The target is the imidazole glycerol phosphate synthase subunit HisH, from Pseudomonadota.

Target sequence: MNIAIIDYGSGNIRSAFKALERARNDLNIIGSVQVVDKPKDVDQATHIILPGVGAFGDCIRALNNLEGMRDALDKAVIREGKPFLGICVGMQLLSKLGIEFGEHSGLGWLNSKVIPIEPTHPDMKIPHMGWNDITISKTHPIFEGISNGDHVYFVHSYHMSCKNKQDIIATVNYGFPVIAAVGKENIVGVQFHPEKSQAKGLKCLQNFIKWRP

Starting minibinder: DDADRNRISEAQFQRALDAFMNADLDDDVSEAEQRELHDLLVRIFDNGYDPDLYREFFERLRRLQ

Here is the predicted structure of the unmutated complex.
Amino acid sequence: MNIAIIDYGSGNIRSAFKALERARNDLNIIGSVQVVDKPKDVDQATHIILPGVGAFGDCIRALNNLEGMRDALDKAVIREGKPFLGICVGMQLLSKLGIEFGEHSGLGWLNSKVIPIEPTHPDMKIPHMGWNDITISKTHPIFEGISNGDHVYFVHSYHMSCKNKQDIIATVNYGFPVIAAVGKENIVGVQFHPEKSQAKGLKCLQNFIKWRP
Amino acid sequence: DDADRNRISEAQFQRALDAFMNADLDDDVSEAEQRELHDLLVRIFDNGYDPDLYREFFERLRRLQ
């Protein structure tokens, strides 16, 4: 097993690496977790993780600046069907469009867009920051052993809006139902940070590395 | 007045948040201790970027690493 964490200059790389190494070791799986920035390393991966923090436009621009990386990801994920996990902004980049300081084209793998969280009352703080309950609306392997009301860690000011409701796996209530997880075939994305969500986040990562879509 | 203090900037708060996200916490740090550290971060945000809470956050973070 060769788990590749894409380093395009964004994302919680160190925490993601440590959490995935912990998850692999707990499962006694032989292989490696590698932080990578080259297409050849994606070609050799069995599992692909795209982390991301900060602005959508900065993240997609940084990803586009890795020569050949977009093509390698399209090949590995879309054509070859390798399991893919997008974390936080990495989930958001799955969208066609991000509306954050202008309009930016994403990976376009999901029929979705990323838009600001609009406060529904004056006491509501942006960003949404802290542990919050998730509601799992659709069975998915990444949530095996995780139940409605379990806590995971959120920190974000923008959220995904999906045209295809069947892509929605989980939501979190933050003034309104905010998408917490999405999935389509071999692609899964989470708005929360499993690498900071303690035991339930570790379980989610274990489920991902066991996943054979 | 000794109550007047410079508020930390949004950039400084972002650095505190980044430090929490990237922290290499000691193996024996409990989930409760990690959440208490995060509670300080939330309190900085909720109290208009309070510099005393900012210092306390980094002091606690250092002890947990």

All structures and binding effects described here are computed predictions, not measurements.

What happens with aspartate in place of the binder's Glu31, which lies against target Gln198 and hydrogen-bonds to the backbone of target Ala199? Predicted affinity increases. Asp31 keeps the packing and its backbone hydrogen bond to Gln198 but gives up Ala199, so the contacts do not explain the gain. This variant becomes the reference, the design on which edits are made and judged until another outranks it.

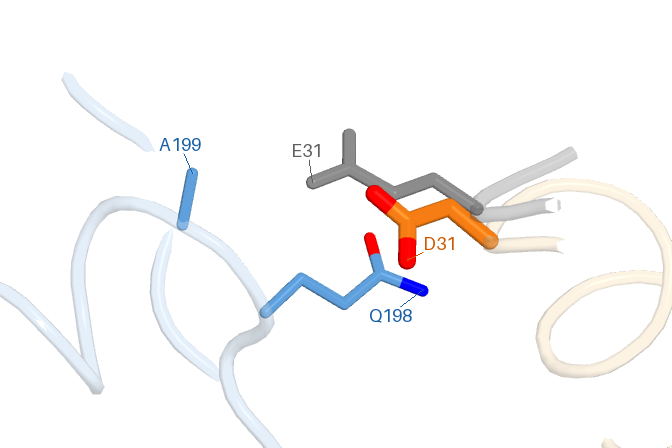
Aspartate in place of Glu31 beside Gln198 and Ala199, with the old side chain gray, the new one orange and target residues blue. Throughout, dashed lines are the polar contacts of just the one model drawn; some don't hold up in repeat predictions, and the text doesn't count them.

How does the binder fare with leucine in place of Met21 and asparagine in place of Asp31? The methionine nestles among target Tyr153, Val155, His193 and Lys196, while the aspartate meets target Gln198. There is a large predicted loss. Leu21 no longer reaches Tyr153 or Lys196, and Asn31 keeps its contacts but has no charge. Either change could be responsible.

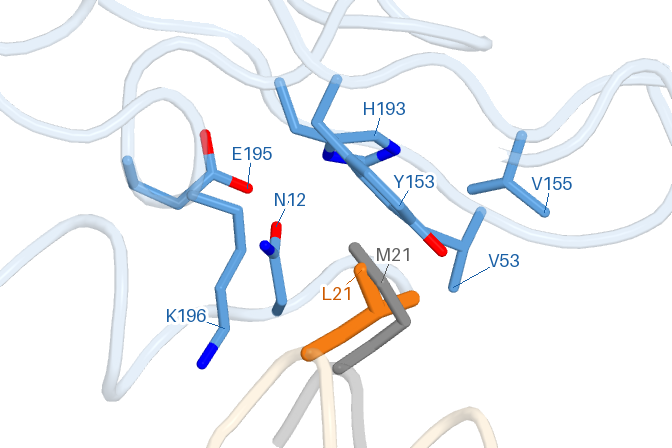
Leucine in place of Met21, with target Tyr153, Val155, His193 and Lys196.

What about serine in place of Asn22, which grazes target Asn12 and Ser15, together with tyrosine in place of Asp24, a loop residue salt-bridged to target Lys18? The variant ranks far lower, and it cannot be placed reliably on the target. Removing the acid that pairs with the lysine is a plausible cause, though neither edit is tested alone.

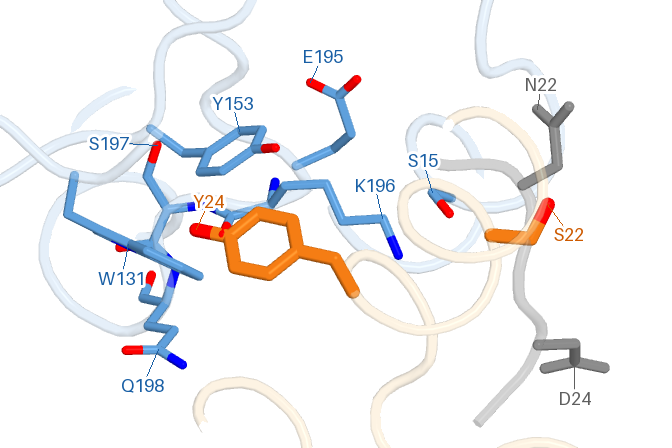
Tyrosine in place of Asp24 and serine in place of Asn22, overlaid on the reference's pose, with target Ser15, Tyr153 and Lys196.

What follows from valine in place of Phe13 and methionine in place of Phe20, whose rings reach from the binder's second helix to target Met129 and Tyr153, respectively? Predicted affinity decreases sharply. Val13 finds no lasting partner, and Met20 only brushes target Tyr153 and Lys196. New polar contacts appear elsewhere, but they apparently cannot replace the packing of one or both rings.

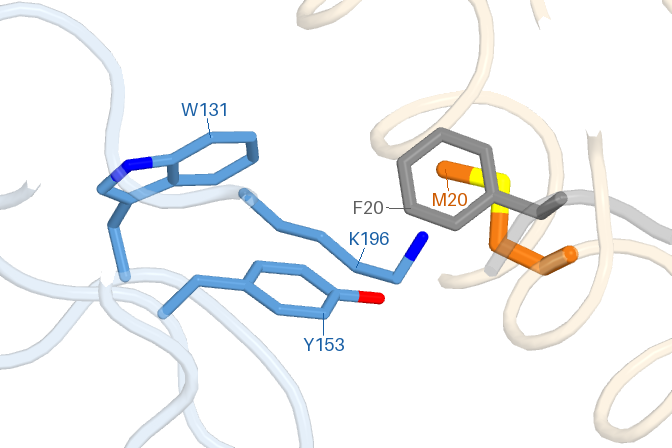
Methionine in place of Phe20, with target Trp131, Tyr153 and Lys196.

How does glutamate do in place of Asp46, which just reaches target Lys125? Predicted affinity is about the same, and the reference keeps its aspartate. The longer acid makes no stable contact with the target, suggesting that this position lies at the fringe of the interface.

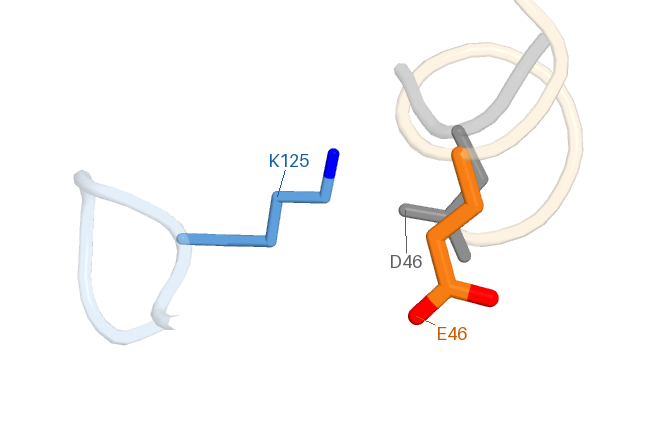
Glutamate in place of Asp46, with target Lys125.

What if the binder has asparagine in place of Phe20 and phenylalanine in place of Met21, neighbors that both lean on target Tyr153 and Lys196? The predicted effect is strongly negative, and the modelled complex is too uncertain for its contacts to be read. A small polar residue at 20 may give up needed packing, a rigid ring at 21 may not fit, or both.

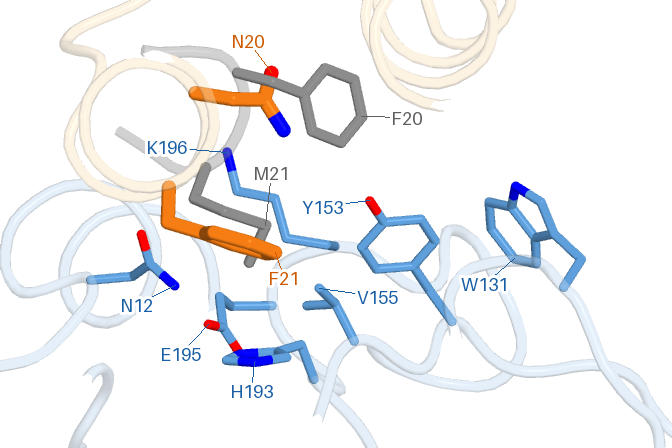
Asparagine in place of Phe20 and phenylalanine in place of Met21, with target Tyr153, Val155, His193 and Lys196.

Where does a variant rank with histidine in place of Leu17, which rests on target Val155? It ranks lower. Yet His17 still meets Val155, adds packing on target Met129 and hydrogen-bonds to target Tyr153. Burying a polar ring against hydrophobic side chains means stripping away its water, which may cost more than the new contacts repay.

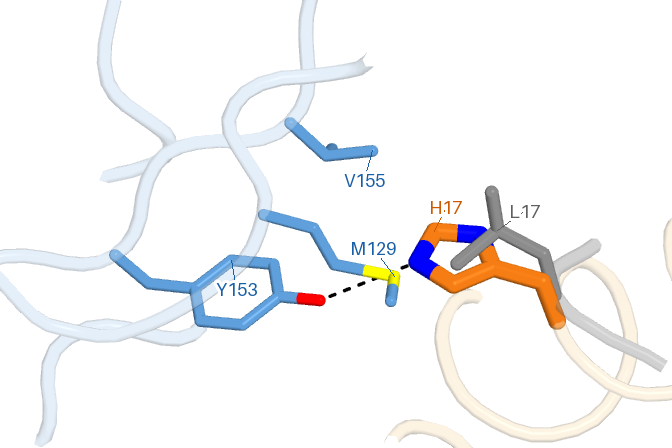
Histidine in place of Leu17, with target Met129, Tyr153 and Val155.

On the binder's third helix, what comes of tyrosine in place of Arg35, which lies along target Trp131 and hydrogen-bonds to target Gln198? The predicted effect is roughly neutral, so arginine stays. Tyr35 reproduces both interactions and also packs against Gln198, while the binder's Asp31 loses its backbone bond to that residue. A broad side chain with a polar tip seems sufficient here, charged or not.

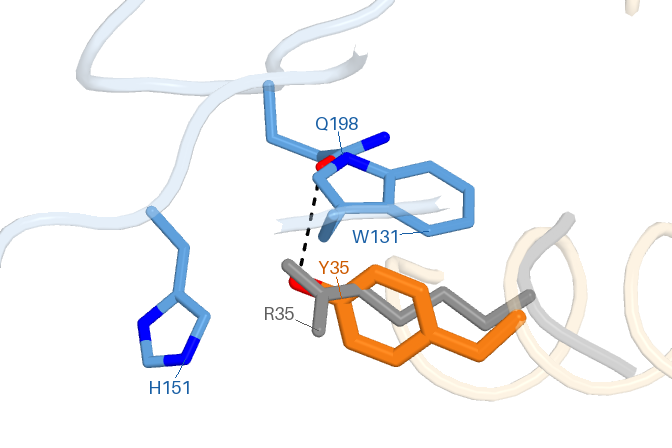
Tyrosine in place of Arg35, with target Trp131, His151 and Gln198.

What should we expect from valine in place of Leu17 and tyrosine in place of His38? The leucine touches target Val155, and the histidine sits among target Met129, Trp131 and Tyr153, hydrogen-bonding to the last. The result is a large predicted loss, with no trustworthy binding arrangement. Valine is shorter and less suited to a helix, and tyrosine may be too long for its site, but their effects cannot be separated.

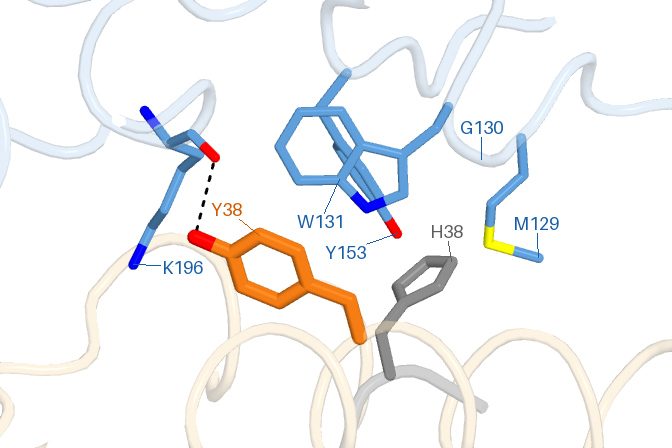
Tyrosine in place of His38, with target Met129, Trp131 and Tyr153.

And glutamine in place of both Val42 and Asp46, which make only glancing contact with target Met129 and Lys125, respectively? This brings a predicted gain, and both edits enter the reference. Gln42 packs against Met129 and hydrogen-bonds to its backbone, while Gln46 still only skims Lys125. The contacts point to position 42, where an amide can bond as valine cannot, although removing the charge at 46 may also contribute.

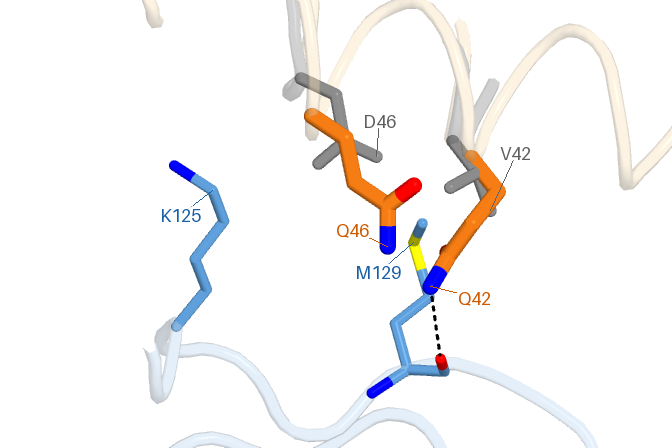
Glutamine in place of Val42 and of Asp46, with target Lys125 and Met129.

What does glutamine do in place of Asp31, the binder residue that leans on target Gln198 and bonds to it through the backbone? Predicted affinity decreases greatly. Gln31 retains both interactions, so the contacts offer no explanation. Since the variant containing Asn31 also ranks far lower, a reasonable inference is that negative charge matters here.

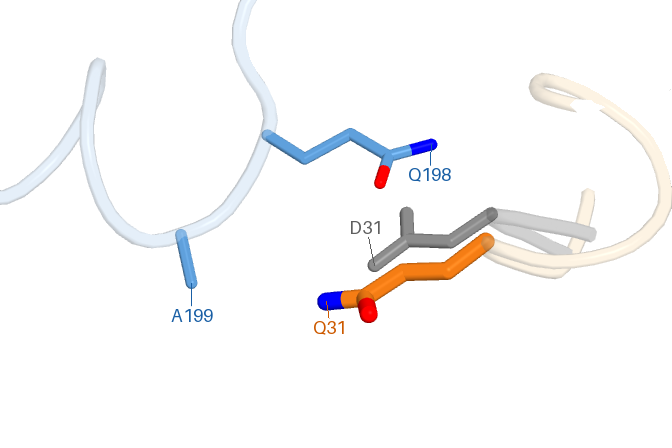
Glutamine in place of Asp31, with target Gln198 and Ala199.

What happens when leucine in place of Met21 is paired with glutamine in place of Phe45? The methionine contacts target Tyr153, Val155, His193 and Lys196, and the phenylalanine covers target Lys125, Ile126, Pro127 and Met129. The variant ranks higher and becomes the reference.

Leu21 settles against target Val53 and Val155, and Gln45 hydrogen-bonds to the backbone of Pro127 while still touching Lys125 and Met129. Elsewhere in the binder, Ala23 gains backbone bonds to target Asn12 and Ser15, and His38 loses its bond to Tyr153. An amide may suit the target loop's exposed backbone, but neither edit can be credited alone. Leucine is evidently acceptable in this setting, which casts more suspicion on Asn31 in the earlier pairing.

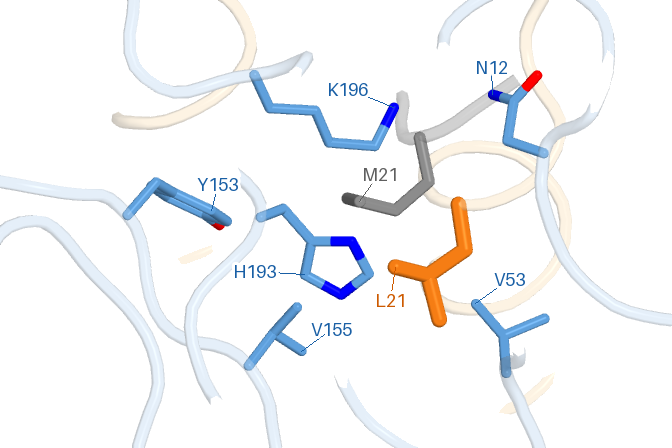
Leucine in place of Met21, with target Asn12, Val53 and Val155.

How does phenylalanine fare in place of His38, which now packs against target Trp131 and Tyr153 and hydrogen-bonds to the tryptophan? The predicted effect is positive, and Phe38 is carried forward. It gives up the hydrogen bond, keeps both aromatic neighbors and reaches target Lys196, while the binder's Gln45 adds a bond to the backbone of target Ile126. A site lined by aromatic rings and a lysine's hydrocarbon stem probably prefers a nonpolar ring.

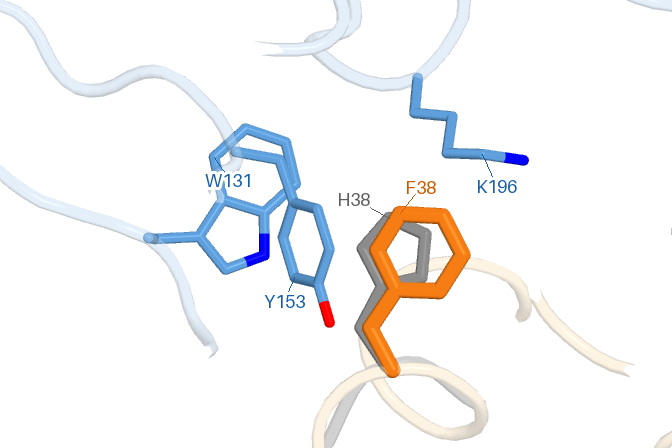
Phenylalanine in place of His38, with target Trp131, Tyr153 and Lys196.

What, then, of tryptophan in place of Phe38, amid target Trp131, Tyr153 and Lys196? Predicted affinity decreases steeply. Trp38 holds on to Tyr153 alone, and the binder's Leu21, Ala23 and Gln34 lose contacts too. The bulkier ring likely disturbs how the binder sits, a size limit that would also fit the earlier variant containing Tyr38.

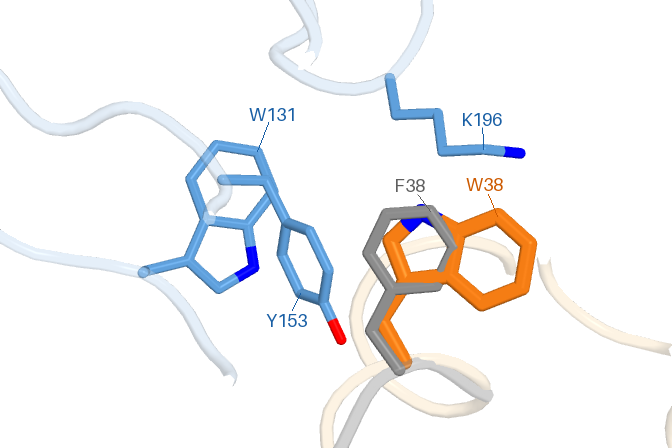
Tryptophan in place of Phe38, with target Trp131, Tyr153 and Lys196.

What is the effect of leucine in place of Ala23, whose backbone bonds to target Asn12 and Ser15, along with aspartate in place of Gln46, which hardly meets target Lys125? It is a predicted loss. Leu23 keeps only the bond to Ser15, and Asp46 remains at the margin. A larger side chain may shift the binder's loop, though the restored charge at 46 could share the blame.

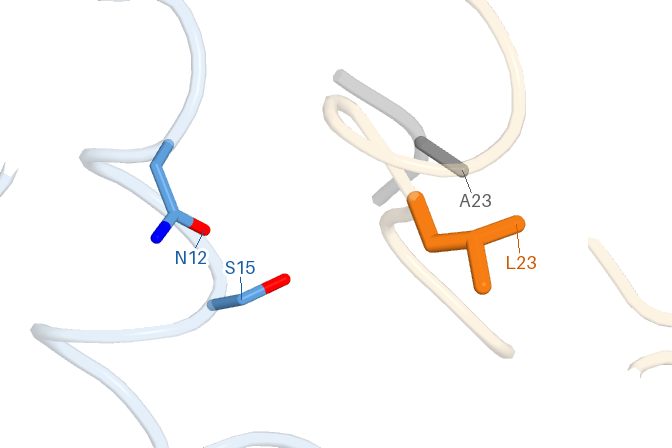
Leucine in place of Ala23, with target Asn12 and Ser15.

How does methionine perform in place of Gln42, which touches target Met129 and hydrogen-bonds to its backbone? This variant ranks lower. Met42 makes only faint contact with target Met129 and Gly130, and the binder's Ala23 loses its bond to target Asn12. Methionine has similar reach but no amide, which supports the idea that glutamine's hydrogen bond matters.

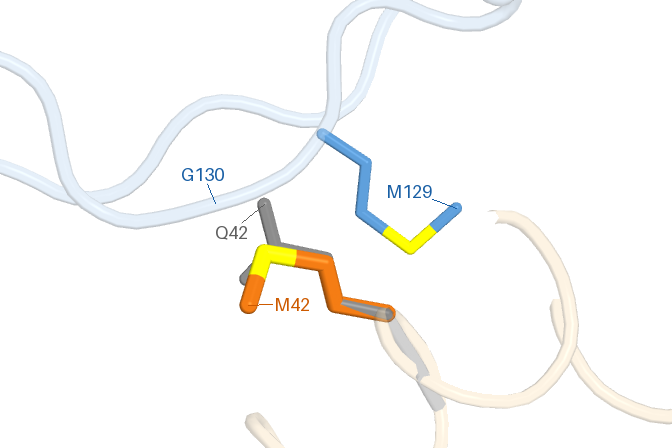
Methionine in place of Gln42, with target Met129 and Gly130.

What results from histidine in place of Phe20, which lies on target Tyr153 and Lys196, and methionine in place of Leu21, which meets target Val53 and Val155? Predicted affinity is essentially unchanged, and the reference stands. His20 packs against Tyr153 and hydrogen-bonds to it but leaves Lys196, while Met21 keeps both valines and adds target His193. Both edits may be tolerated because they preserve a ring and an aliphatic chain, or their effects may cancel.

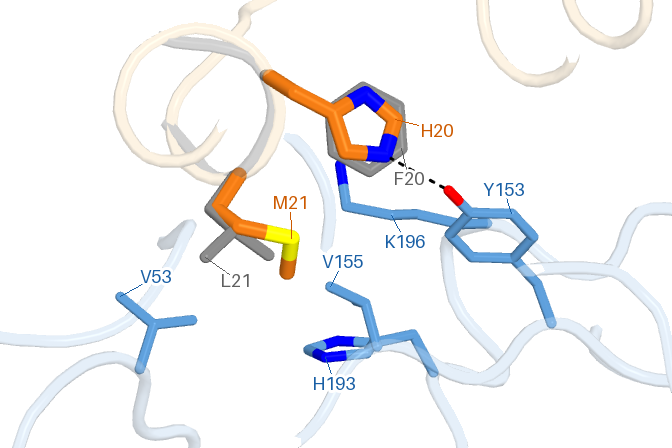
Histidine in place of Phe20 and methionine in place of Leu21, with target Val53, Tyr153, Val155 and His193.

The best design overall is therefore the variant that introduces Phe38, which also carries Leu21, Asp31, Gln42, Gln45 and Gln46. It ranks far higher than the starting design, and its interface is predicted with confidence.

Final sequence: DDADRNRISEAQFQRALDAFLNADLDDDVSDAEQRELFDLLQRIQQNGYDPDLYREFFERLRRLQ

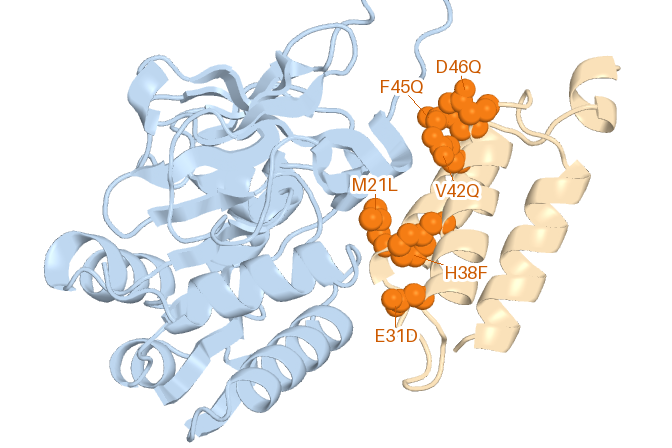
The whole final complex, with the target pale blue, the binder pale orange and side chains that differ from the start as orange spheres.

So what does HisH want from a binder? The predictions favor a hydrophobic center with well-matched side chains: Phe38 against target Trp131, Tyr153 and Lys196, a ring at binder position 20 beside the same tyrosine, leucine or methionine at 21 on target Val53 and Val155, and Phe13 on target Met129.

Around that center they favor polar partners. The binder's Gln42 and Gln45 bond to the target backbone at Met129, Ile126 and Pro127. In the binder's loop, Ala23 offers its backbone to target Asn12 and Ser15, and Asp24 pairs with target Arg14 and Lys18. Near target Gln198, aspartate is preferred at binder position 31, and either arginine or tyrosine serves at 35.

The predictions argue against tryptophan at 38, a neutral amide at 31, histidine at 17 and methionine at 42. With less certainty, because the evidence comes from paired edits, they also discourage giving up the rings at 13 and 20 or the acid at 24, and placing a ring at 21 or a bulky side chain at 23.